The target was a sugar 3,4-ketoisomerase QdtA cupin domain-containing protein from the Parcubacteria group.

Target sequence: MPMYPTVDTVVEFHARGPWKTKSGGELSVAFALPIEIIMSHYFNYVANELARVPEDIRGLRMYISRGFKKGSIGGTEFHRVREEFVFGLEGRLRWWCDDVYGNRKEWILKPGFGLWMHPYILHSYEVLEENSGLIVIANTLFNPENPATHDTYSQEEFSELRLSLTRCAEEKL

Starting minibinder sequence: SDNPKHGELIEKDLKKLKDGSFRLKITFTDLDTGEELARIEVIYRIEDGKITVIKETKSPVDEEKLKELEAILAAFLN

Predicted complex (target, then binder):
Amino acid sequence: MPMYPTVDTVVEFHARGPWKTKSGGELSVAFALPIEIIMSHYFNYVANELARVPEDIRGLRMYISRGFKKGSIGGTEFHRVREEFVFGLEGRLRWWCDDVYGNRKEWILKPGFGLWMHPYILHSYEVLEENSGLIVIANTLFNPENPATHDTYSQEEFSELRLSLTRCAEEKL
Amino acid sequence: SDNPKHGELIEKDLKKLKDGSFRLKITFTDLDTGEELARIEVIYRIEDGKITVIKETKSPVDEEKLKELEAILAAFLN
């Protein structure tokens, strides 16, 4: 296995449904994973890794972000600990990821589609439709009042990581 | 990502506390102005499959947005 994840480790989810319900509504299933995998990644993983995660960001975070302006660019960032599931809520976003090895993959994030991204995956998006929105589930919280605990890193920091891996490989010759 | 730049952000943070209780924090933020428009914080325990609310705090700036968060809380506690 490579030392860091590649873009091929990004997991795609396709919702199943919708189905009509007896109450007159609809049911769609965004993803279904074995409970052991969920517990390993969110509960048992969190329990084992929280010794390295500052106390004030230990937890589960889910958010809805909506009302996006067409043409906006967002993200261009990566995390060192945080895992994120992102799902299309409304409209469409162009979503792309880069890994530290220089590979890139691109998707359209829209209702019924989602991605699971691991740490060290640089992710960016462009809003393709007015009033687009997304849902995110993350295995760390975010405390804007304590910058020392922020787990979001810039493209410049990603480029520095890439360069350090190149230098390390050259020195082992 | 934790840095959306535009629109509305509805955020739900769940943390298990050391005493076995849980803190749920729900916020509504207008990202275009940077203003938090509503917040609800709840501390609760699960005992015998039942949720018992220990503490609840509400910080309304916008009553309509607070009502939206109250609906989210009600669905969560149900």

All structures and binding outcomes described here were predicted by computation, and none was measured.

## Step 1: I10W/E68N

The I10W/E68N variant was predicted to bind the target worse than the starting sequence, which remained the working design, the best so far. Binder Ile10, in the first strand, had formed a backbone hydrogen bond with target Ile64, and binder Glu68, in a helix, a salt bridge with target Arg66. The variant could not be placed reliably, so the effects of added bulk and lost charge were not separable.

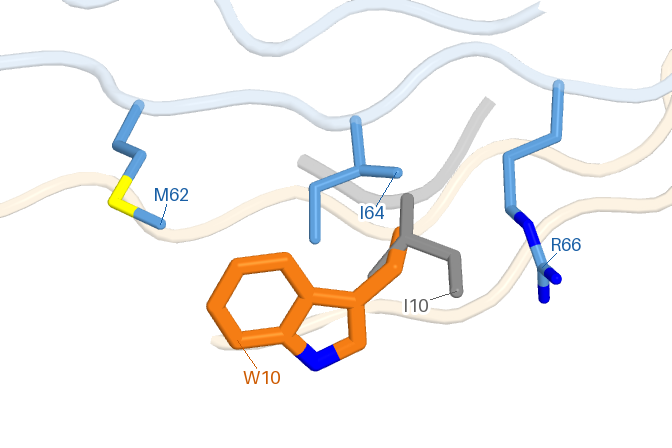
I10W near target Met62, Ile64 and Arg66, with the old side chain gray, the new one orange and target residues blue. Each close-up shows one of several predicted models, with close polar atoms joined by dashes; a bond that most other predictions lack is treated as absent in the text.

## Step 2: L9M

L9M, applied to the working design, yielded a tighter predicted binder and was carried forward. Binder Met9 lay against target Tyr63, as leucine had, and the backbone of binder Ser1 gained a hydrogen bond to target Arg61. Flexible, unbranched methionine may have fitted the aromatic ring better, although the contacts did not establish this.

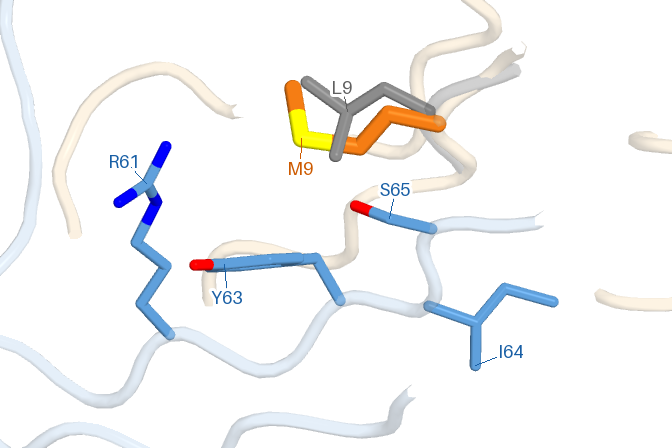
L9M beside target Arg61, Tyr63, Ile64 and Ser65.

## Step 3: M9L/L77F

M9L/L77F left the binder weaker in the prediction and was discarded. No dependable binding arrangement emerged. The first edit undid the previous gain opposite target Tyr63, while the second enlarged a helix residue that had no consistent target contact. Because leucine at binder position 9 had supported a defined interface before, Phe77 may have contributed by disturbing the binder's own fold.

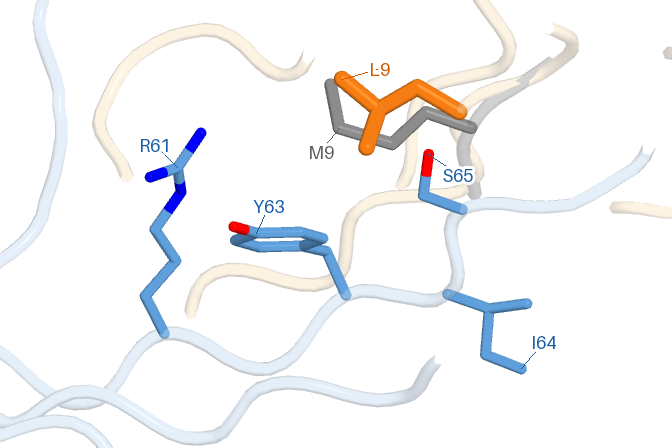
M9L beside target Arg61, Tyr63, Ile64 and Ser65.

## Step 4: E11R

The predicted consequence of E11R was greatly weakened binding, and the edit was dropped. Binder Glu11 had rested against target Arg61 and Tyr63 and formed a salt bridge with the arginine. The variant's position on the target was uncertain, but repulsion between neighboring positive charges was a plausible cause.

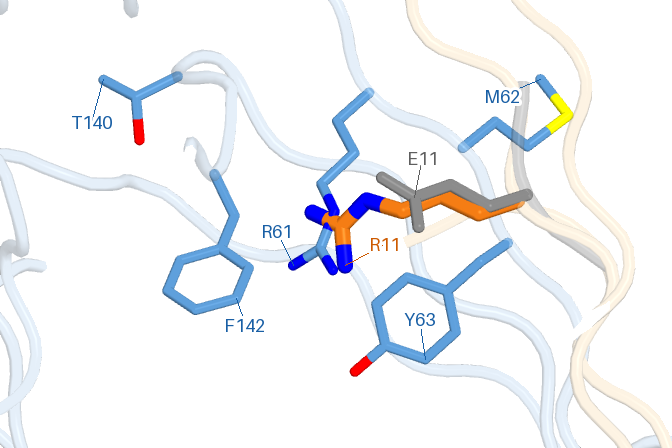
E11R laid onto the earlier design's pose, with target Arg61, Met62, Tyr63, Thr140 and Phe142.

## Step 5: L14F

The L14F variant was built from the working design. It was predicted to be the stronger binder and took its place. Binder Leu14 had formed a backbone hydrogen bond with target Leu60; phenylalanine kept this bond and also packed against that residue. The larger ring probably covered hydrophobic surface that leucine had not reached.

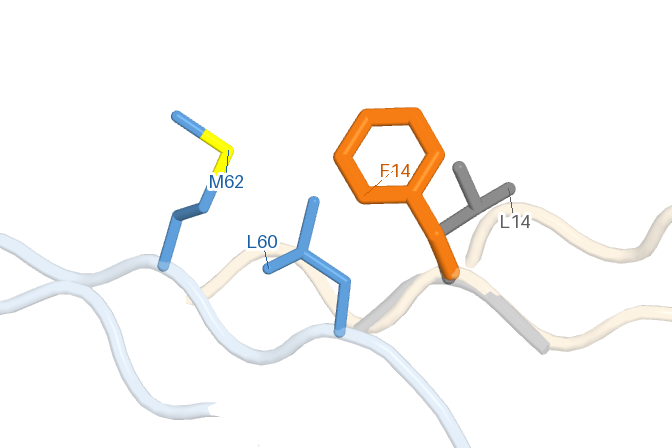
L14F beside target Leu60 and Met62.

## Step 6: E8K

The E8K variant was expected to bind far less avidly than the working design and was set aside. Binder Glu8 had engaged target Arg66 through backbone hydrogen bonding, packing and a salt bridge. With lysine, no binding mode could be assigned with confidence. Glutamate appeared to suit this end of the strand, where lysine would have brought a like charge toward the arginine.

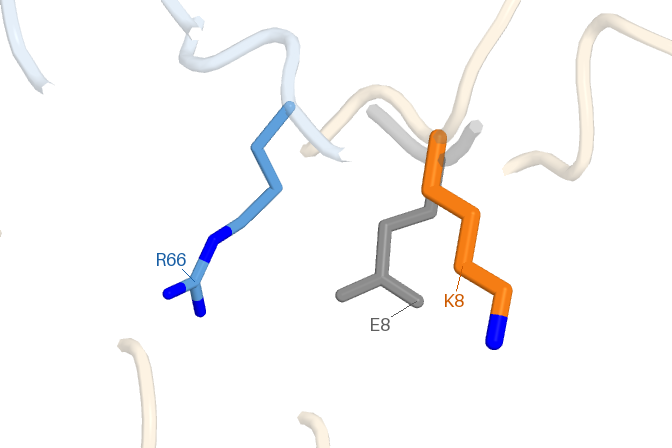
E8K beside target Arg66.

## Step 7: H6N/D13Q

The H6N/D13Q variant was predicted to bind the target better and became the working design. In the binder's N-terminal loop, Asn6 kept histidine's contact with target Lys69 and added hydrogen bonds to that residue's backbone and to target Ser72. In the binder strand, Asp13 had contacted target Leu141; the longer, neutral Gln13 also reached target Arg61 and hydrogen-bonded to the backbone of target Phe142. Either amide could have supplied the gain.

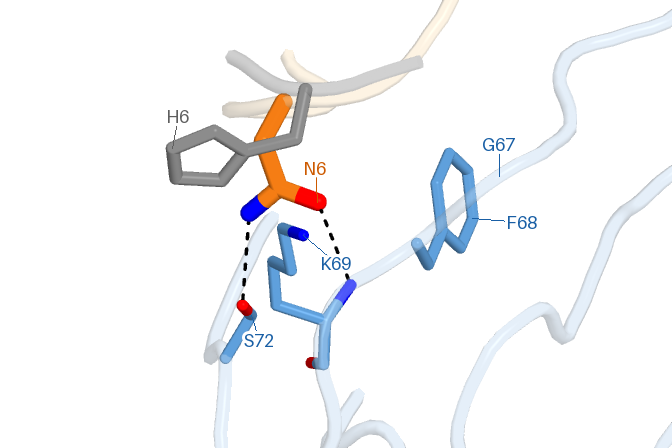
H6N among target Gly67, Phe68, Lys69 and Ser72.

## Step 8: G7N/E11L

G7N/E11L yielded a much looser predicted binder and was not retained. Binder Gly7 had only grazed target Arg66 and Gly67, whereas binder Glu11 had been paired with target Arg61. The variant lacked a reliable placement. Asparagine may have restricted the loop leading into the strand, or leucine may have been a poor neighbor for the charged arginine.

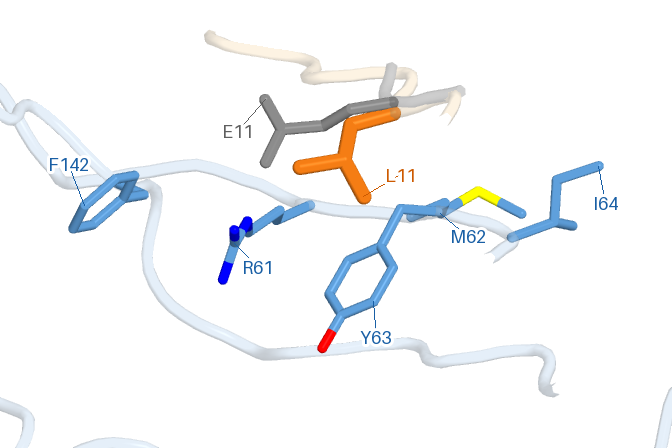
E11L laid onto the earlier design's pose, with target Arg61, Met62, Tyr63, Ile64 and Phe142.

## Step 9: E11Q

E11Q left the binder about equally good in the prediction, and the working design kept Glu11. Glutamine preserved the packing against target Arg61 and Tyr63 and replaced the salt bridge to Arg61 with a hydrogen bond. A negative charge therefore seemed dispensable here, provided the side chain could still accept a hydrogen bond from the arginine.

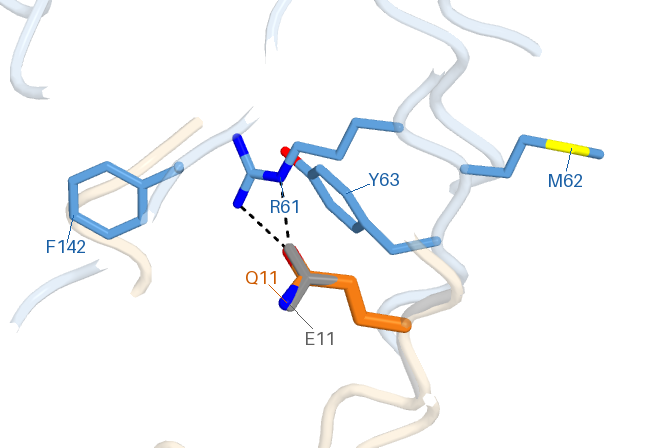
E11Q beside target Arg61, Met62, Tyr63 and Phe142.

## Step 10: E8A/M9P

The computed consequence of E8A/M9P was severely weakened binding, and neither edit was kept. The model found no convincing arrangement for the complex. Alanine removed the binder side chain that had engaged target Arg66, and proline replaced the methionine facing target Tyr63. Proline also tends to distort strands, so either edit could have unsettled the pairing.

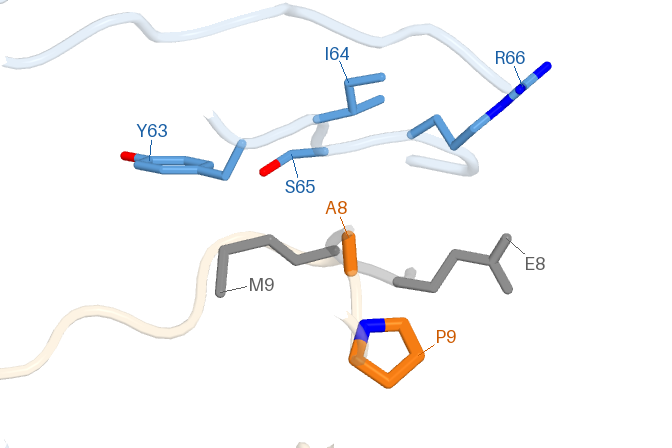
E8A/M9P opposite target Tyr63, Ile64, Ser65 and Arg66.

## Step 11: M9I/I10F

The M9I/I10F variant was built from the working design. It was predicted to be much the weaker binder and was abandoned. Binder Ile9 still touched target Tyr63, and binder Phe10 retained isoleucine's backbone bond and packing with target Ile64. However, target Arg66 lost its packing with binder Glu8 and its salt bridges to binder Glu8 and Glu68. Branching at position 9 or bulk at position 10 may have shifted this end of the interface.

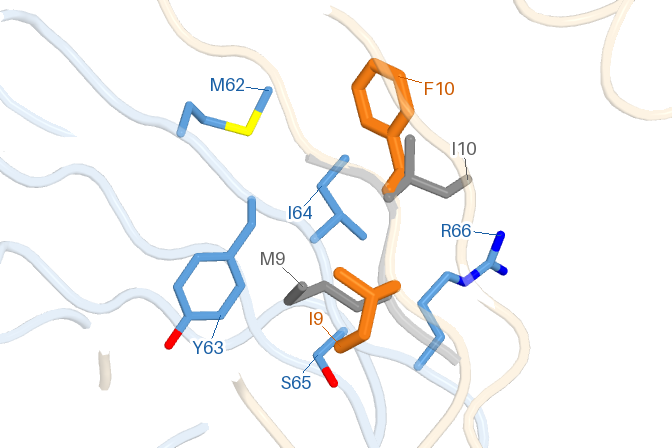
M9I/I10F opposite target Met62, Tyr63, Ile64, Ser65 and Arg66.

## Step 12: K15Q

The K15Q variant was expected to bind about as well as the working design, which retained Lys15. This binder lysine had formed a salt bridge with target Glu55 and hydrogen bonds to the backbone of target Glu55 and Arg58. Glutamine kept only the contact with target Leu141, and the distant salt bridges from binder Glu8 and Glu68 to target Arg66 also disappeared. These polar contacts apparently contributed little net benefit, so lost salt bridges alone were unlikely to explain step 11.

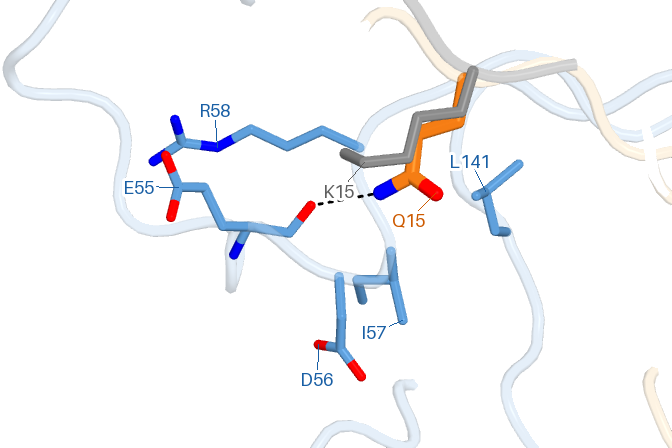
K15Q near target Glu55, Asp56, Ile57, Arg58 and Leu141.

## Step 13: E11R/K16W

The E11R/K16W variant was predicted to bind the target far worse and was discarded. Binder Arg11 lay against target Arg61, Tyr63 and Phe142, with a like-charge encounter at Arg61 replacing the salt bridge. Binder Lys16 had brushed target Tyr42, whereas tryptophan made no lasting contact. Binder Gln13 gained packing with target Phe142, but binder Ile10 lost packing with target Ile64. Since E11R alone had fared similarly, repulsion was the likeliest cause.

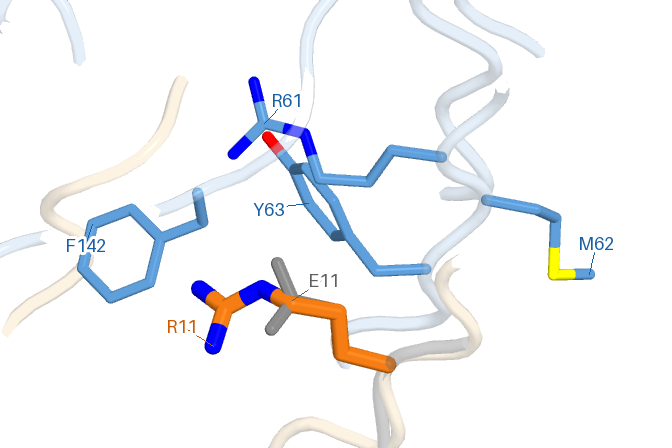
E11R beside target Arg61, Met62, Tyr63 and Phe142.

## Step 14: E11P

E11P yielded a far looser predicted binder and was dropped. The variant could not be positioned with confidence. Proline offered no polar partner for target Arg61 in place of glutamate, and its ring, which constrains the backbone and removes the amide hydrogen, probably disrupted the middle of the binder strand.

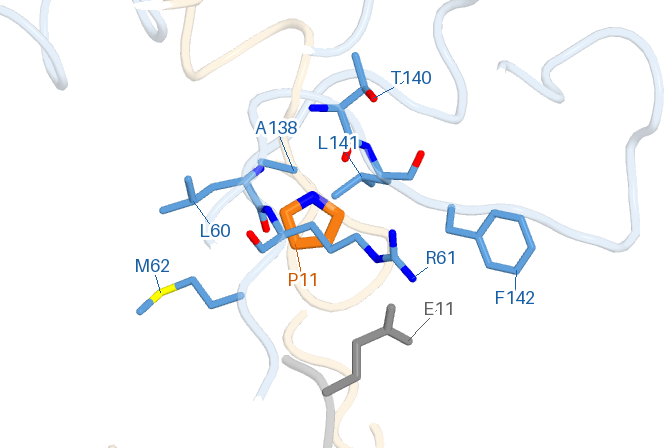
E11P laid onto the earlier design's pose, with target Leu60, Arg61, Met62, Ala138, Thr140, Leu141 and Phe142.

## Step 15: E8L

E8L left the binder much weaker in the prediction and was not kept. The binder adopted a different pose, in which Leu8 formed a backbone hydrogen bond with target Ile64 and the former contacts with target Arg66 were absent. Together with the lysine result, this suggested that Glu8 helped set the strand's register, even though its salt bridge was missing from one tolerated variant.

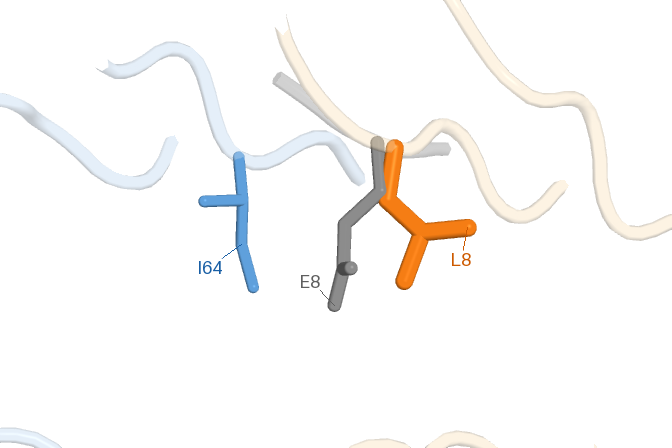
E8L near target Ile64, with the old binder laid onto the new pose.

## Step 16: N6G/E11D

The predicted consequence of N6G/E11D was strengthened binding, and both edits entered the working design. Binder Asp11 preserved glutamate's salt bridge to target Arg61 and its packing with Arg61 and Tyr63. Binder Gly6 gave up asparagine's hydrogen bonds and only skimmed target Gly67, Phe68 and Lys69. Meanwhile, binder Asp2 gained a backbone hydrogen bond with target Gly75, and binder Pro4 settled against target Gly74 and Tyr125. Glycine may have freed the loop to reseat, although neither edit was tested alone.

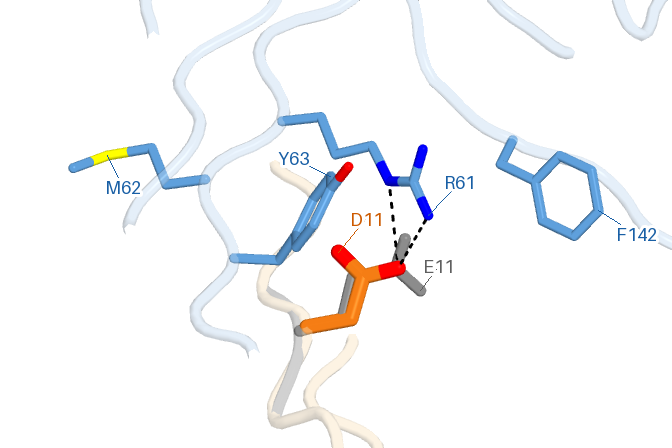
E11D beside target Arg61, Met62, Tyr63 and Phe142.

## Step 17: N3F/K12M

The N3F/K12M variant was built from the working design. It was predicted to be the stronger binder and was adopted. Binder Asn3 had only marginally contacted target Ile73 and Gly74, whereas Phe3 nestled against target Tyr63, Ser65 and Phe68. Binder Met12 kept lysine's backbone bond with target Met62. The new aromatic packing was the more visible change, but a contribution from methionine could not be excluded.

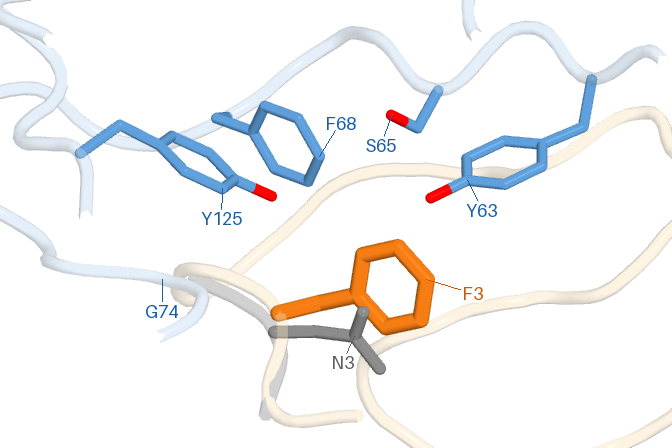
N3F among target Tyr63, Ser65, Phe68, Gly74 and Tyr125.

## Step 18: M12F/Q13Y

The M12F/Q13Y variant was expected to bind less avidly than the working design and was set aside. Binder Phe12 added packing to the existing backbone bond with target Met62, and binder Tyr13 reproduced glutamine's contacts with target Arg61, Leu141 and Phe142. However, binder Phe3 lost contact with target Ser65 and Phe68, and binder Asp11 no longer packed against target Arg61. The added bulk may have improved local contact at the expense of the fit elsewhere.

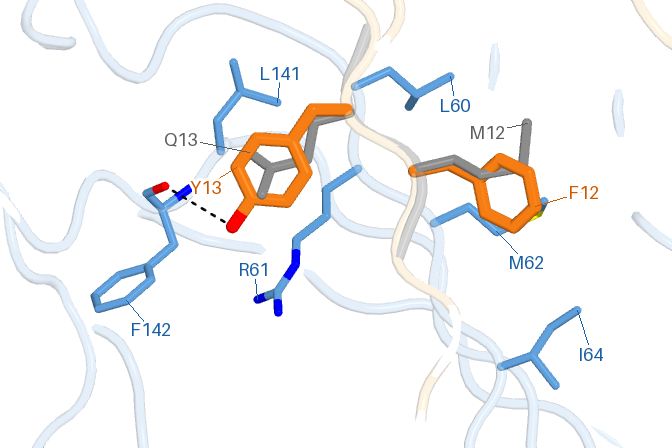
M12F/Q13Y near target Leu60, Arg61, Met62, Ile64, Leu141 and Phe142.

## Final design and target preferences

The best design was that of step 17, which differed from the start by N3F/H6G/L9M/E11D/K12M/D13Q/L14F. It was predicted to bind far better than the starting sequence, with a confidently modelled interface.

Final sequence: SDFPKGGEMIDMQFKKLKDGSFRLKITFTDLDTGEELARIEVIYRIEDGKITVIKETKSPVDEEKLKELEAILAAFLN

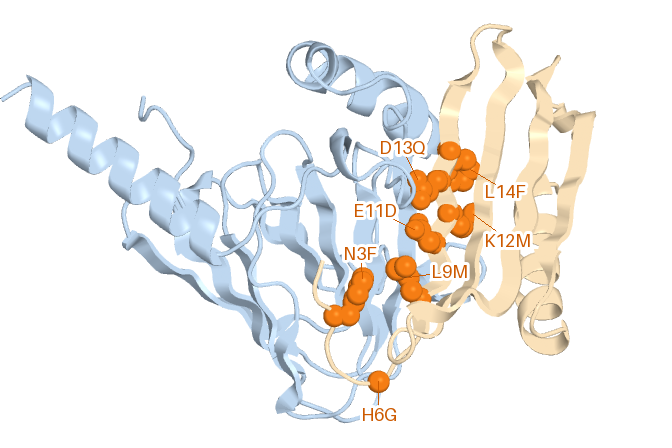
The whole final complex, with the target pale blue, the binder pale orange and side chains that differ from the start as orange spheres.

The predictions favored a binder strand paired along the target's strand, with the backbones of binder residues 8, 10, 12 and 14 bonded to target Arg66, Ile64, Met62 and Leu60, respectively. Opposite the target's arginines, they favored glutamate at binder position 8 and a hydrogen-bond acceptor at position 11, where aspartate, glutamate and glutamine all served. Methionine suited binder position 9, against target Tyr63, and phenylalanine suited position 14, finally contacting target Leu60 and Met39. Binder Gln13 reached target Leu141 and Phe142, while position 15 accepted lysine or glutamine.

Ahead of the strand, the predictions favored a loop that laid binder Phe3 and Pro4 on the largely aromatic surface around target Tyr63, Phe68 and Tyr125, with backbone bonds from binder Asp2, Lys5 and Gly7 to target Gly75, Lys69 and Gly67. Binder Phe3, Gly6, Asp11, Met12 and Gln13 each arrived with another edit, so their individual benefits remained uncertain.

The predictions disfavored positive charge at binder positions 8 and 11, leucine at position 8 and proline within the strand. Variants with aromatic residues at position 10, or at 12 and 13, also fared worse, although these were seen only in combined edits.